The target is an SRPBCC family protein from Pseudomonadota: MTEVIASGIIDADPETVWAGLRDFSGPARWVRNIATSEIEGNQAGDQVSAIRRLVFDNGNELRERLIALSDHDRYFRYAVLPTEKLPISDYNGKVQVIPVVEGNRSLVHWCGNFSVSEAEQDEVCAWVRGIYQRDIEDMQAYFARS

The starting design is an 87-residue minibinder: PTKEEIELGMAIYLAKMAKVLAKMKEKLKKGENLEKLIKRFLWLVWAFLQDYSEYADEKVKKTLKKYEKEFEKLEKAYKEREAKRNN

A model of the two together, with the target as the first chain:
Amino acid sequence: MTEVIASGIIDADPETVWAGLRDFSGPARWVRNIATSEIEGNQAGDQVSAIRRLVFDNGNELRERLIALSDHDRYFRYAVLPTEKLPISDYNGKVQVIPVVEGNRSLVHWCGNFSVSEAEQDEVCAWVRGIYQRDIEDMQAYFARS
Amino acid sequence: PTKEEIELGMAIYLAKMAKVLAKMKEKLKKGENLEKLIKRFLWLVWAFLQDYSEYADEKVKKTLKKYEKEFEKLEKAYKEREAKRNN
Repeated sequence: MTEVIASGIIDADPETVWAGLRDFSGPARWVRNIATSEIEGNQAGDQVSAIRRLVFDNGNELRERLIALSDHDRYFRYAVLPTEKLPISDYNGKVQVIPVVEGNRSLVHWCGNFSVSEAEQDEVCAWVRGIYQRDIEDMQAYFARS
Repeated sequence: PTKEEIELGMAIYLAKMAKVLAKMKEKLKKGENLEKLIKRFLWLVWAFLQDYSEYADEKVKKTLKKYEKEFEKLEKAYKEREAKRNN
């Protein structure tokens, strides 16, 4: 089991950022390489157990389940459902919005925990970290005060 | 990231794909298991496309297609061998 962490400051208040991130169907609005993001079935985008189906620009797909959501603490946890194309298993992610009082800004903290073979661990962790960093940059661009 | 970092990243992924294909050929000749190598190749293509597809020029795209065709041949040969062994 290994852990990957990334974080970044978004120039927007925590309520604005959280209102966007708490919609589990939302990633296509800010992540540059996601073509569609939709909740499967009739569940709401903030409903625990909802599954989002992500379709990337390259045609690859991921399915992710919302495990926990807290409006009080402004975090959600999610799992990536198994796929044969990824070398990771038992993935659990957490995204949290933390207030930065100076400038009424937001710190986004993103961590993932998963299993990967020892031989591939460094390479895969670097890849996952790069995804987090790029997606946080996309959040920064999307949420910044206009 | 810089143009140089992007070009290096693409080259590294393509080199890794080539290395996996070479190992698949070796193991196929020896009658060995290819499951881990198949999974690794699929992931390398996914990661490449996710991070670099918008930067790939025609030479890079041609190389990727060549590697994907080679992978398909090796995977098909392996799956046919395994179907025979399991029946």

The site centres on a target helix that carries Trp127, with acidic Glu120 and Glu123 toward one end and Arg134 toward the other. Nearby lie the target's Glu84 to Pro87 loop and a stretch around Asn60. The binder lays its second helix across this surface, while Lys16 reaches in from its first. All structures and binding effects here are computed, and none is measured.

Does K39R+L42K bring stronger predicted binding than the starting design?

Result: Yes, it does. The binder's Lys39 and Leu42 only graze the target loop. Arg39 rests against the target's Lys85 and Pro87 and forms a salt bridge with Glu120, while Lys42 meets Lys85 and pairs with Glu84. Better charge matching probably helps, though neither mutation is tested alone. Both enter the running best.

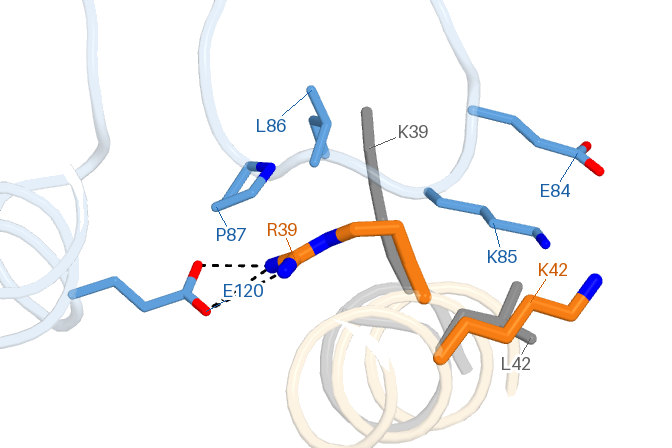
K39R+L42K near target Glu84, Lys85, Pro87 and Glu120, with old side chains gray, new ones orange and target residues blue. Here and below, any dashes link polar atoms that lie close in one sampled model; the description keeps to bonds found in a majority of the models.

Can W43F be regarded as beneficial for engaging the target?

Result: No, it is predicted to be detrimental. The binder's Trp43 sits among the target's Pro87, Glu123, Val124 and Trp127. Phenylalanine keeps these neighbours and adds a backbone hydrogen bond with Lys85, but its smaller ring may fill the space less well.

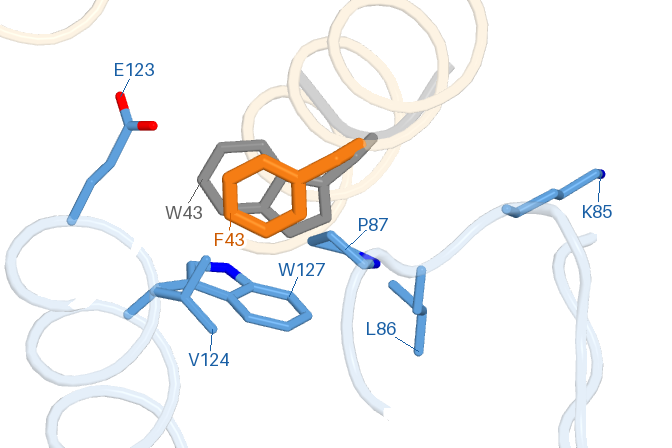
W43F among target Pro87, Glu123, Val124 and Trp127.

Does R40Y+D51Q undermine what the running best does well?

Result: Yes, predicted binding falls sharply. The binder's Arg40 forms salt bridges with the target's Glu120 and Glu123. Tyrosine touches them and hydrogen bonds to Glu123, but brings no charge. Binder Asp51 by now only brushes the target's Trp127 and Arg134, and glutamine brushes just Trp127. Binder Gln50 also trades contact with target Ile131 for a hydrogen bond to Trp127.

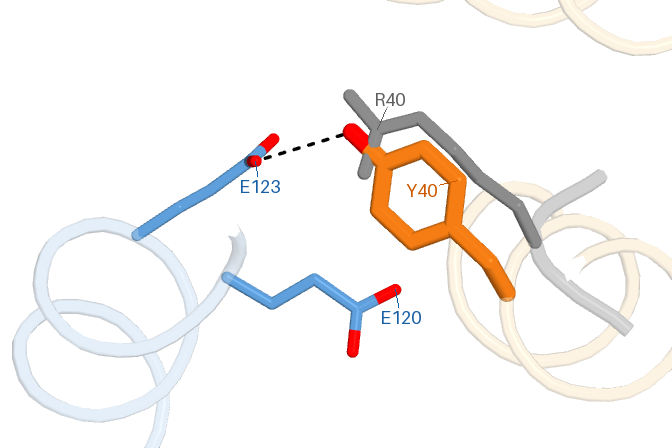
R40Y beside target Glu120 and Glu123.

Good or bad for binding: K16F?

Result: Very bad, in the prediction. The binder's Lys16 pairs with the target's Glu123, which phenylalanine cannot do. Losing that attraction is a plausible cause, but the variant cannot be placed reliably on the target, so its contacts are unknown.

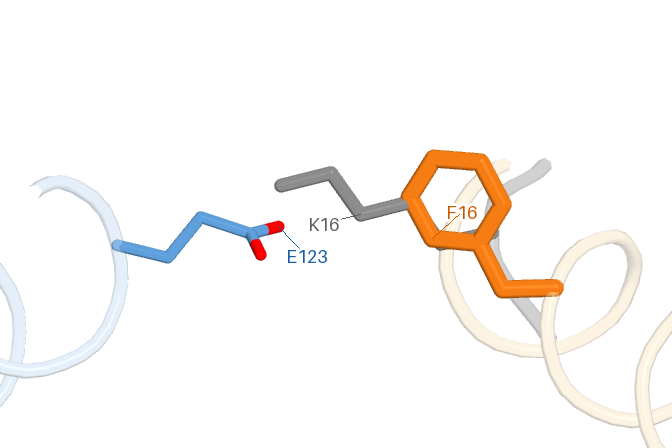
K16F beside target Glu123.

Tighter or looser binding after R40Y alone?

Result: Much looser, as modelled. Binder Tyr40 again lies against the target's Glu120 and Glu123, with a hydrogen bond to the latter in place of the salt bridges. This mutation does heavy damage without D51Q, suggesting that the acidic patch needs a positive partner.

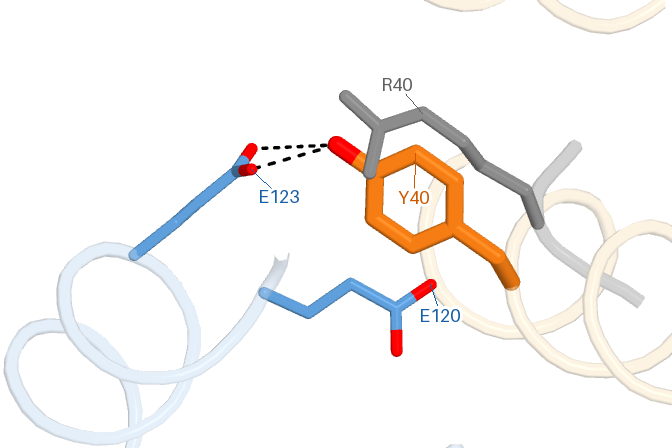
R40Y with target Glu120 and Glu123.

Is R40Y+A47D harmful or helpful?

Result: Very harmful to predicted binding. Besides removing the binder's Arg40, it puts a charge where binder Ala47 sits against the target's Trp127. No trustworthy structure emerges, and since R40Y is damaging alone, the aspartate's share is unclear.

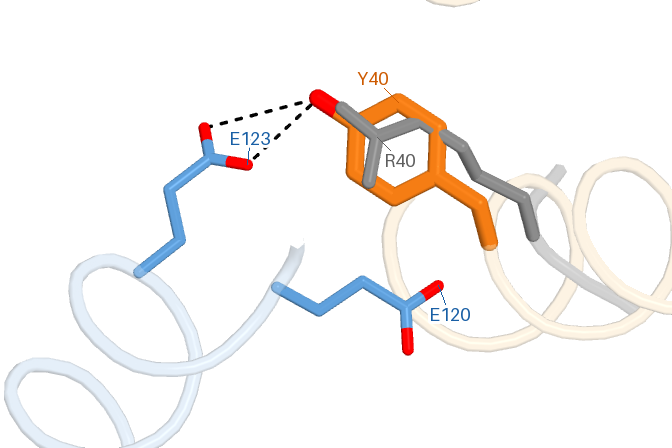
R40Y next to target Glu120 and Glu123.

Does R40E+Q50I strengthen binding over the running best?

Result: No, computed binding weakens greatly. Glutamate at binder position 40 would be expected to repel the target's Glu120 and Glu123. Isoleucine removes the polar tip of binder Gln50, which lies against target Ile131. The resulting arrangement is too uncertain to confirm either as the cause.

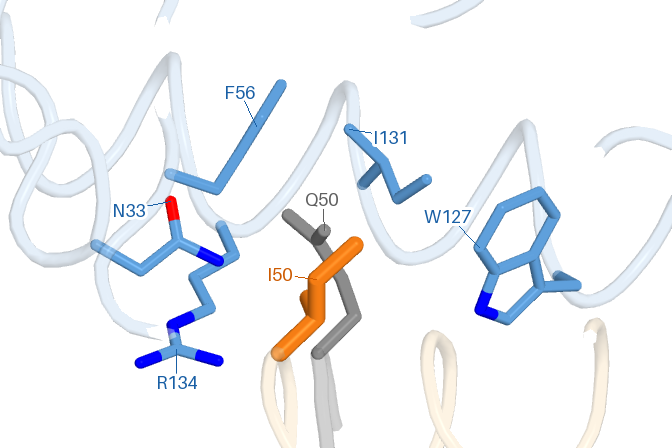
Q50I near target Phe56, Trp127, Ile131 and Arg134.

Does D51Y benefit engagement of the target?

Result: Yes, it is predicted to. Where the binder's Asp51 hardly reaches the target, tyrosine settles on Gly130, Ile131 and Arg134, with a backbone hydrogen bond to Arg134. Binder Trp43 gains contact with target Leu86 and swaps its packing against Glu123 for a hydrogen bond, and binder Trp46 hydrogen bonds to target Asn60. These gains seem to outweigh binder Lys42 letting go of target Glu84 and Lys85. D51Y is carried forward.

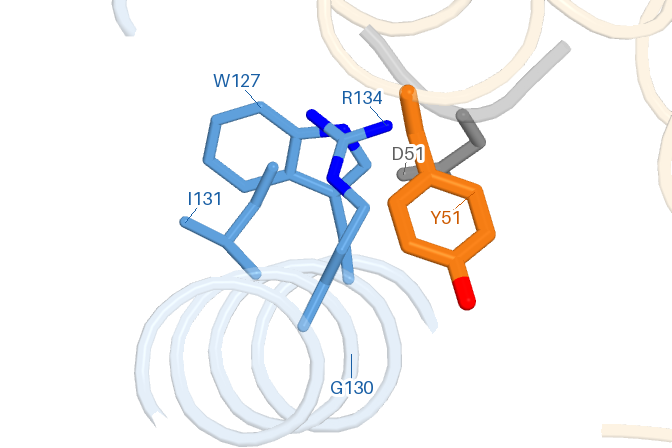
D51Y beside target Gly130, Ile131 and Arg134.

Does E54R undermine the running best?

Result: Yes, modelled binding weakens. The binder's Glu54 forms salt bridges with the target's Arg32 and Arg134. Arginine finds a new partner in target Asp138 and leans on Arg134, but crowding positive charges together probably costs more than that repays.

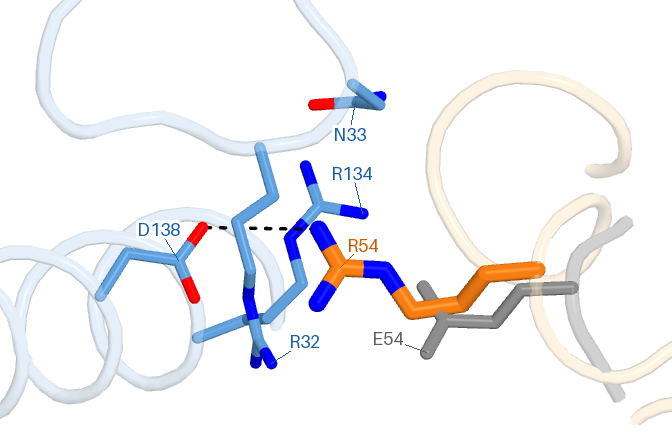
E54R near target Arg32, Arg134 and Asp138.

Good or bad for binding: A47G?

Result: Predicted to be very bad. The binder's Ala47 fits against the target's Trp127 and shares a backbone hydrogen bond with it. Glycine scarcely meets that residue, and binder Gln50 loses its hydrogen bond to target Asn58. The missing methyl group likely matters for both packing and helix stability.

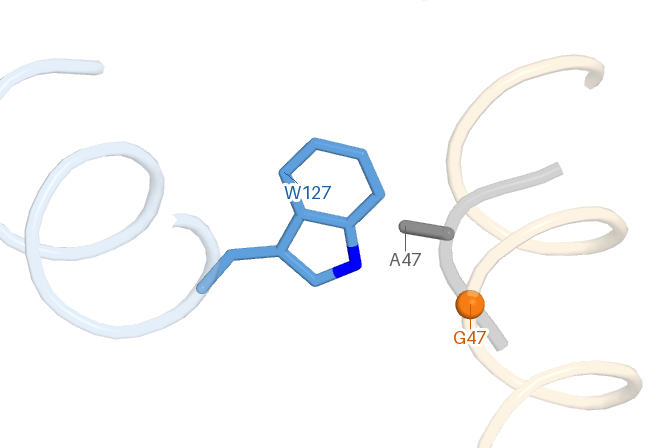
A47G beside target Trp127.

Tighter or looser binding after W46F+S53N?

Result: Tighter, as computed. Like tryptophan, binder Phe46 contacts the target's Asn60, Leu62, Lys85, Leu86 and Trp127, though the hydrogen bond with Asn60 now involves backbone. Binder Asn53 just reaches target Asn58, where serine had no steady contact, and binder Lys42 regains its salt bridge with target Glu84. The smaller ring may fit better, but the credit cannot be divided. Both mutations join the running best.

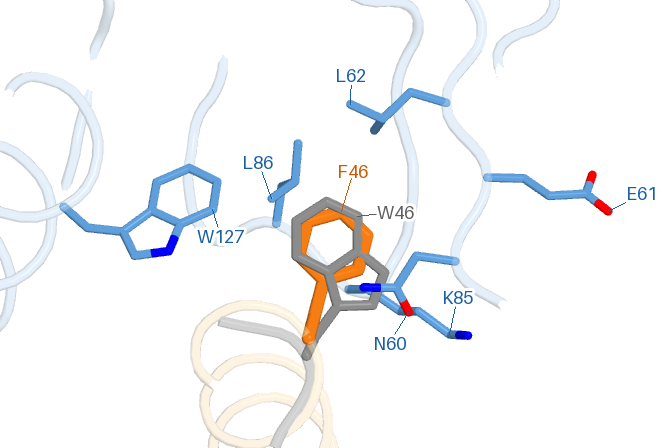
W46F among target Asn60, Leu62, Lys85, Leu86 and Trp127.

Is F46L harmful or helpful?

Result: Very harmful, the prediction says. Leucine at binder position 46 still touches the target's Asn60 and Lys85, but loses Leu62, Leu86, Trp127 and the backbone hydrogen bond. Binder Lys42 and Gln50 also release target Glu84 and Asn60, respectively. This pocket appears to need the reach of an aromatic ring.

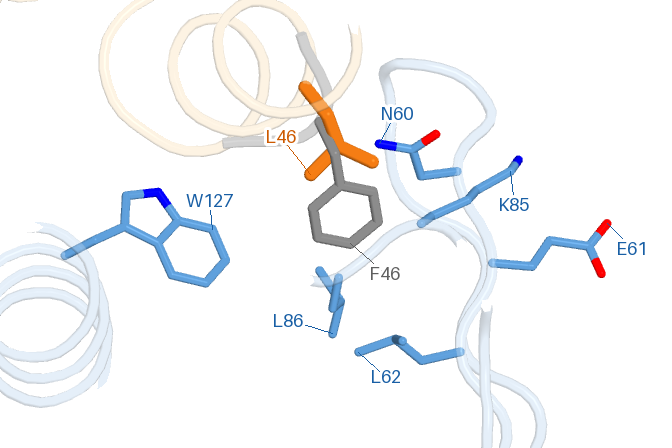
F46L with target Asn60, Leu62, Lys85, Leu86 and Trp127.

Does L44K bring stronger binding than the running best?

Result: No, predicted binding is far weaker. The binder's Leu44 only skims the target's Glu123. Lysine forms a salt bridge with it, and binder Tyr13 joins in, but the binder's Arg40 and Trp43 lose their bonds to that same glutamate. The new charge seems to displace better partners, and losing leucine may also unsettle the binder's fold.

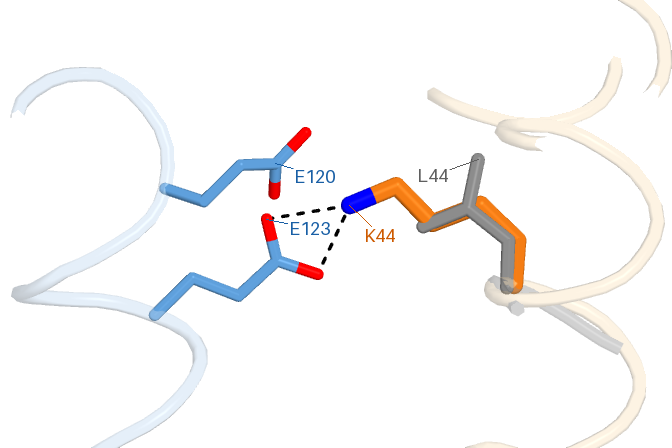
L44K near target Glu120 and Glu123.

Can L49Q be counted as beneficial?

Result: No, it makes little predicted difference. Glutamine keeps binder Leu49's backbone hydrogen bond with the target's Asn58 and exchanges packing there for a hydrogen bond to Asn60. However, the binder's Phe46 and Gln50 lose some hold on Asn60, and Lys42 loses its salt bridge. Gains and losses seem to cancel, and Leu49 stays.

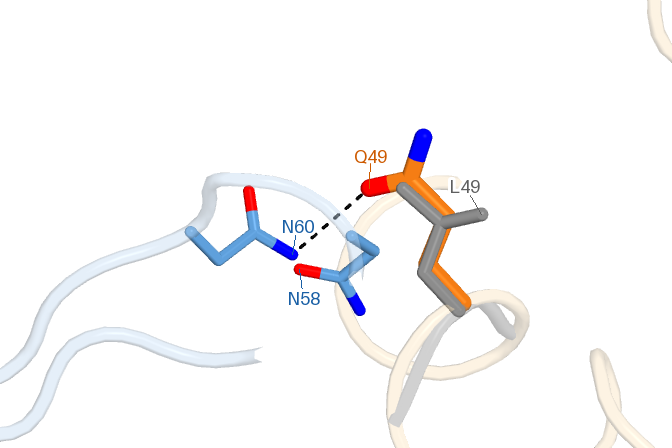
L49Q beside target Asn58 and Asn60.

Does R40K undermine what the running best already achieves?

Result: Yes, computed binding drops. Lysine at binder position 40 retains the salt bridges with the target's Glu120 and Glu123, so the contacts alone do not explain the loss. Arginine's broader charged group may span the glutamates better.

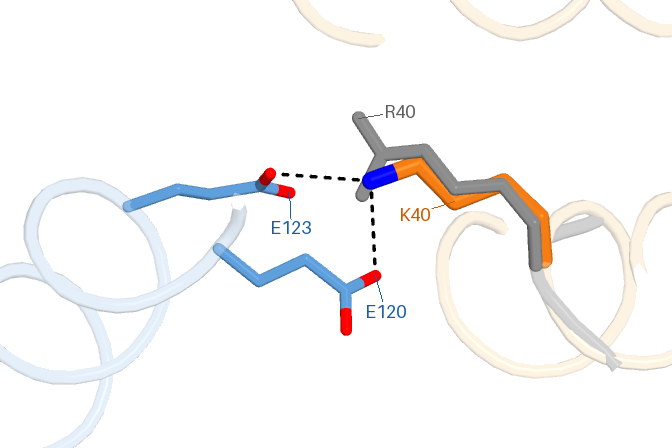
R40K beside target Glu120 and Glu123.

Good or bad for binding: R40Y+F46W?

Result: Very bad, as modelled, with no dependable placement of the binder. Its Arg40 salt bridges are removed again, and position 46 reverts to tryptophan. Earlier designs accommodate that tryptophan, whereas R40Y alone is very costly, making the tyrosine the likelier cause.

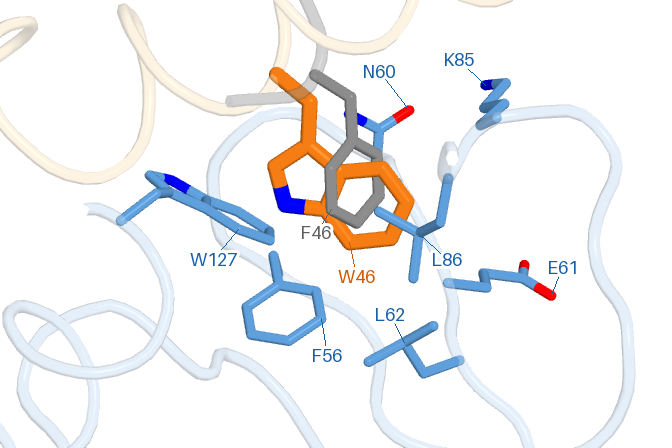
F46W among target Asn60, Leu62, Lys85, Leu86 and Trp127.

Tighter or looser binding after F46Y+L49F?

Result: Looser, by prediction. Binder Tyr46 keeps most of phenylalanine's neighbours but loses the target's Leu62 and the backbone hydrogen bond with Asn60. Binder Phe49 hardly meets target Asn58, which leucine holds. The binder's Lys42 salt bridge and Gln50 packing against target Asn60 also go. Either larger side chain could be disturbing the fit.

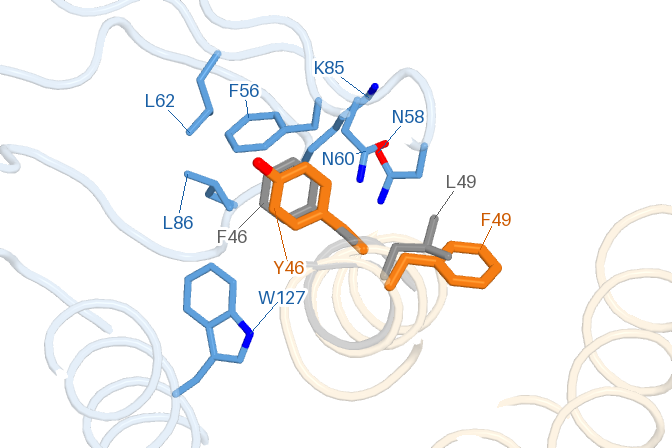
F46Y+L49F near target Asn58, Asn60, Leu62 and Trp127.

Is L49I+Q50S harmful or helpful?

Result: Strongly harmful to predicted binding. Binder Ile49 still touches the target's Asn58 but loses the backbone hydrogen bond. Serine keeps several of binder Gln50's interactions, yet gives up packing against target Phe56 and Asn60 and the hydrogen bond to Asn58. Binder Phe46 loses its bond with Asn60 too. Serine may be too short, although isoleucine could share the blame.

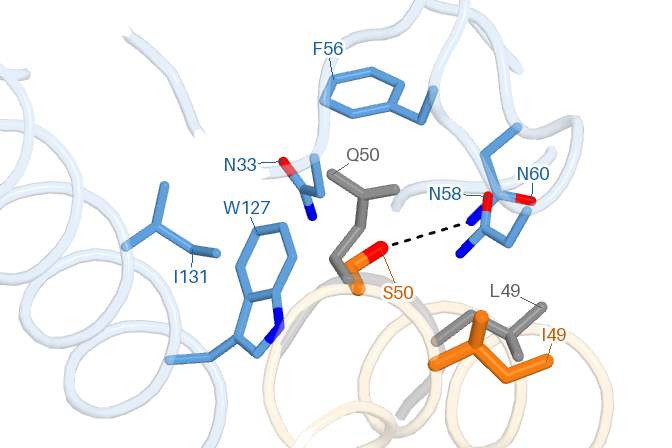
L49I+Q50S near target Phe56, Asn58, Asn60 and Trp127.

The best design overall carries K39R+L42K+W46F+D51Y+S53N and is predicted to bind far better than the start: PTKEEIELGMAIYLAKMAKVLAKMKEKLKKGENLEKLIRRFKWLVFAFLQYYNEYADEKVKKTLKKYEKEFEKLEKAYKEREAKRNN

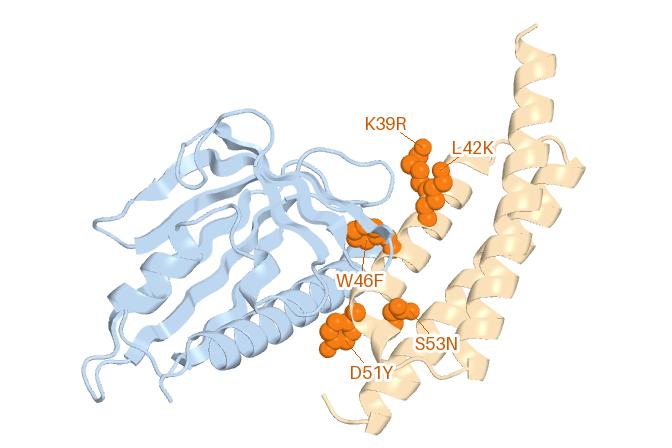
The final complex, with the target pale blue, the binder pale orange and side chains that differ from the start as orange spheres.

For this target, the predictions favor a helix that packs closely around Trp127. On the binder, that means a large tryptophan at 43, an aromatic ring at 46 (phenylalanine in the best design), a small alanine at 47, and tyrosine at 51 to cover the target's Gly130 and Ile131. Binder Gln50 offers a long polar side chain to the target's Asn58 and Asn60, while position 49 accepts leucine or glutamine.

Around this core, they favor complementary charges. The binder's Lys16 and Arg40 face the target's Glu120 and Glu123 patch, with arginine preferred over lysine at 40. Binder Glu54 pairs with target Arg32. Binder Arg39 and Lys42 are favored as a pair, the latter reaching target Glu84.

The changes to avoid in the binder are removing the positive charge at 16 or 40, shrinking 43 or 47, dropping the ring at 46, reversing the charge at 54, and adding a lysine at 44 that competes for a glutamate already engaged.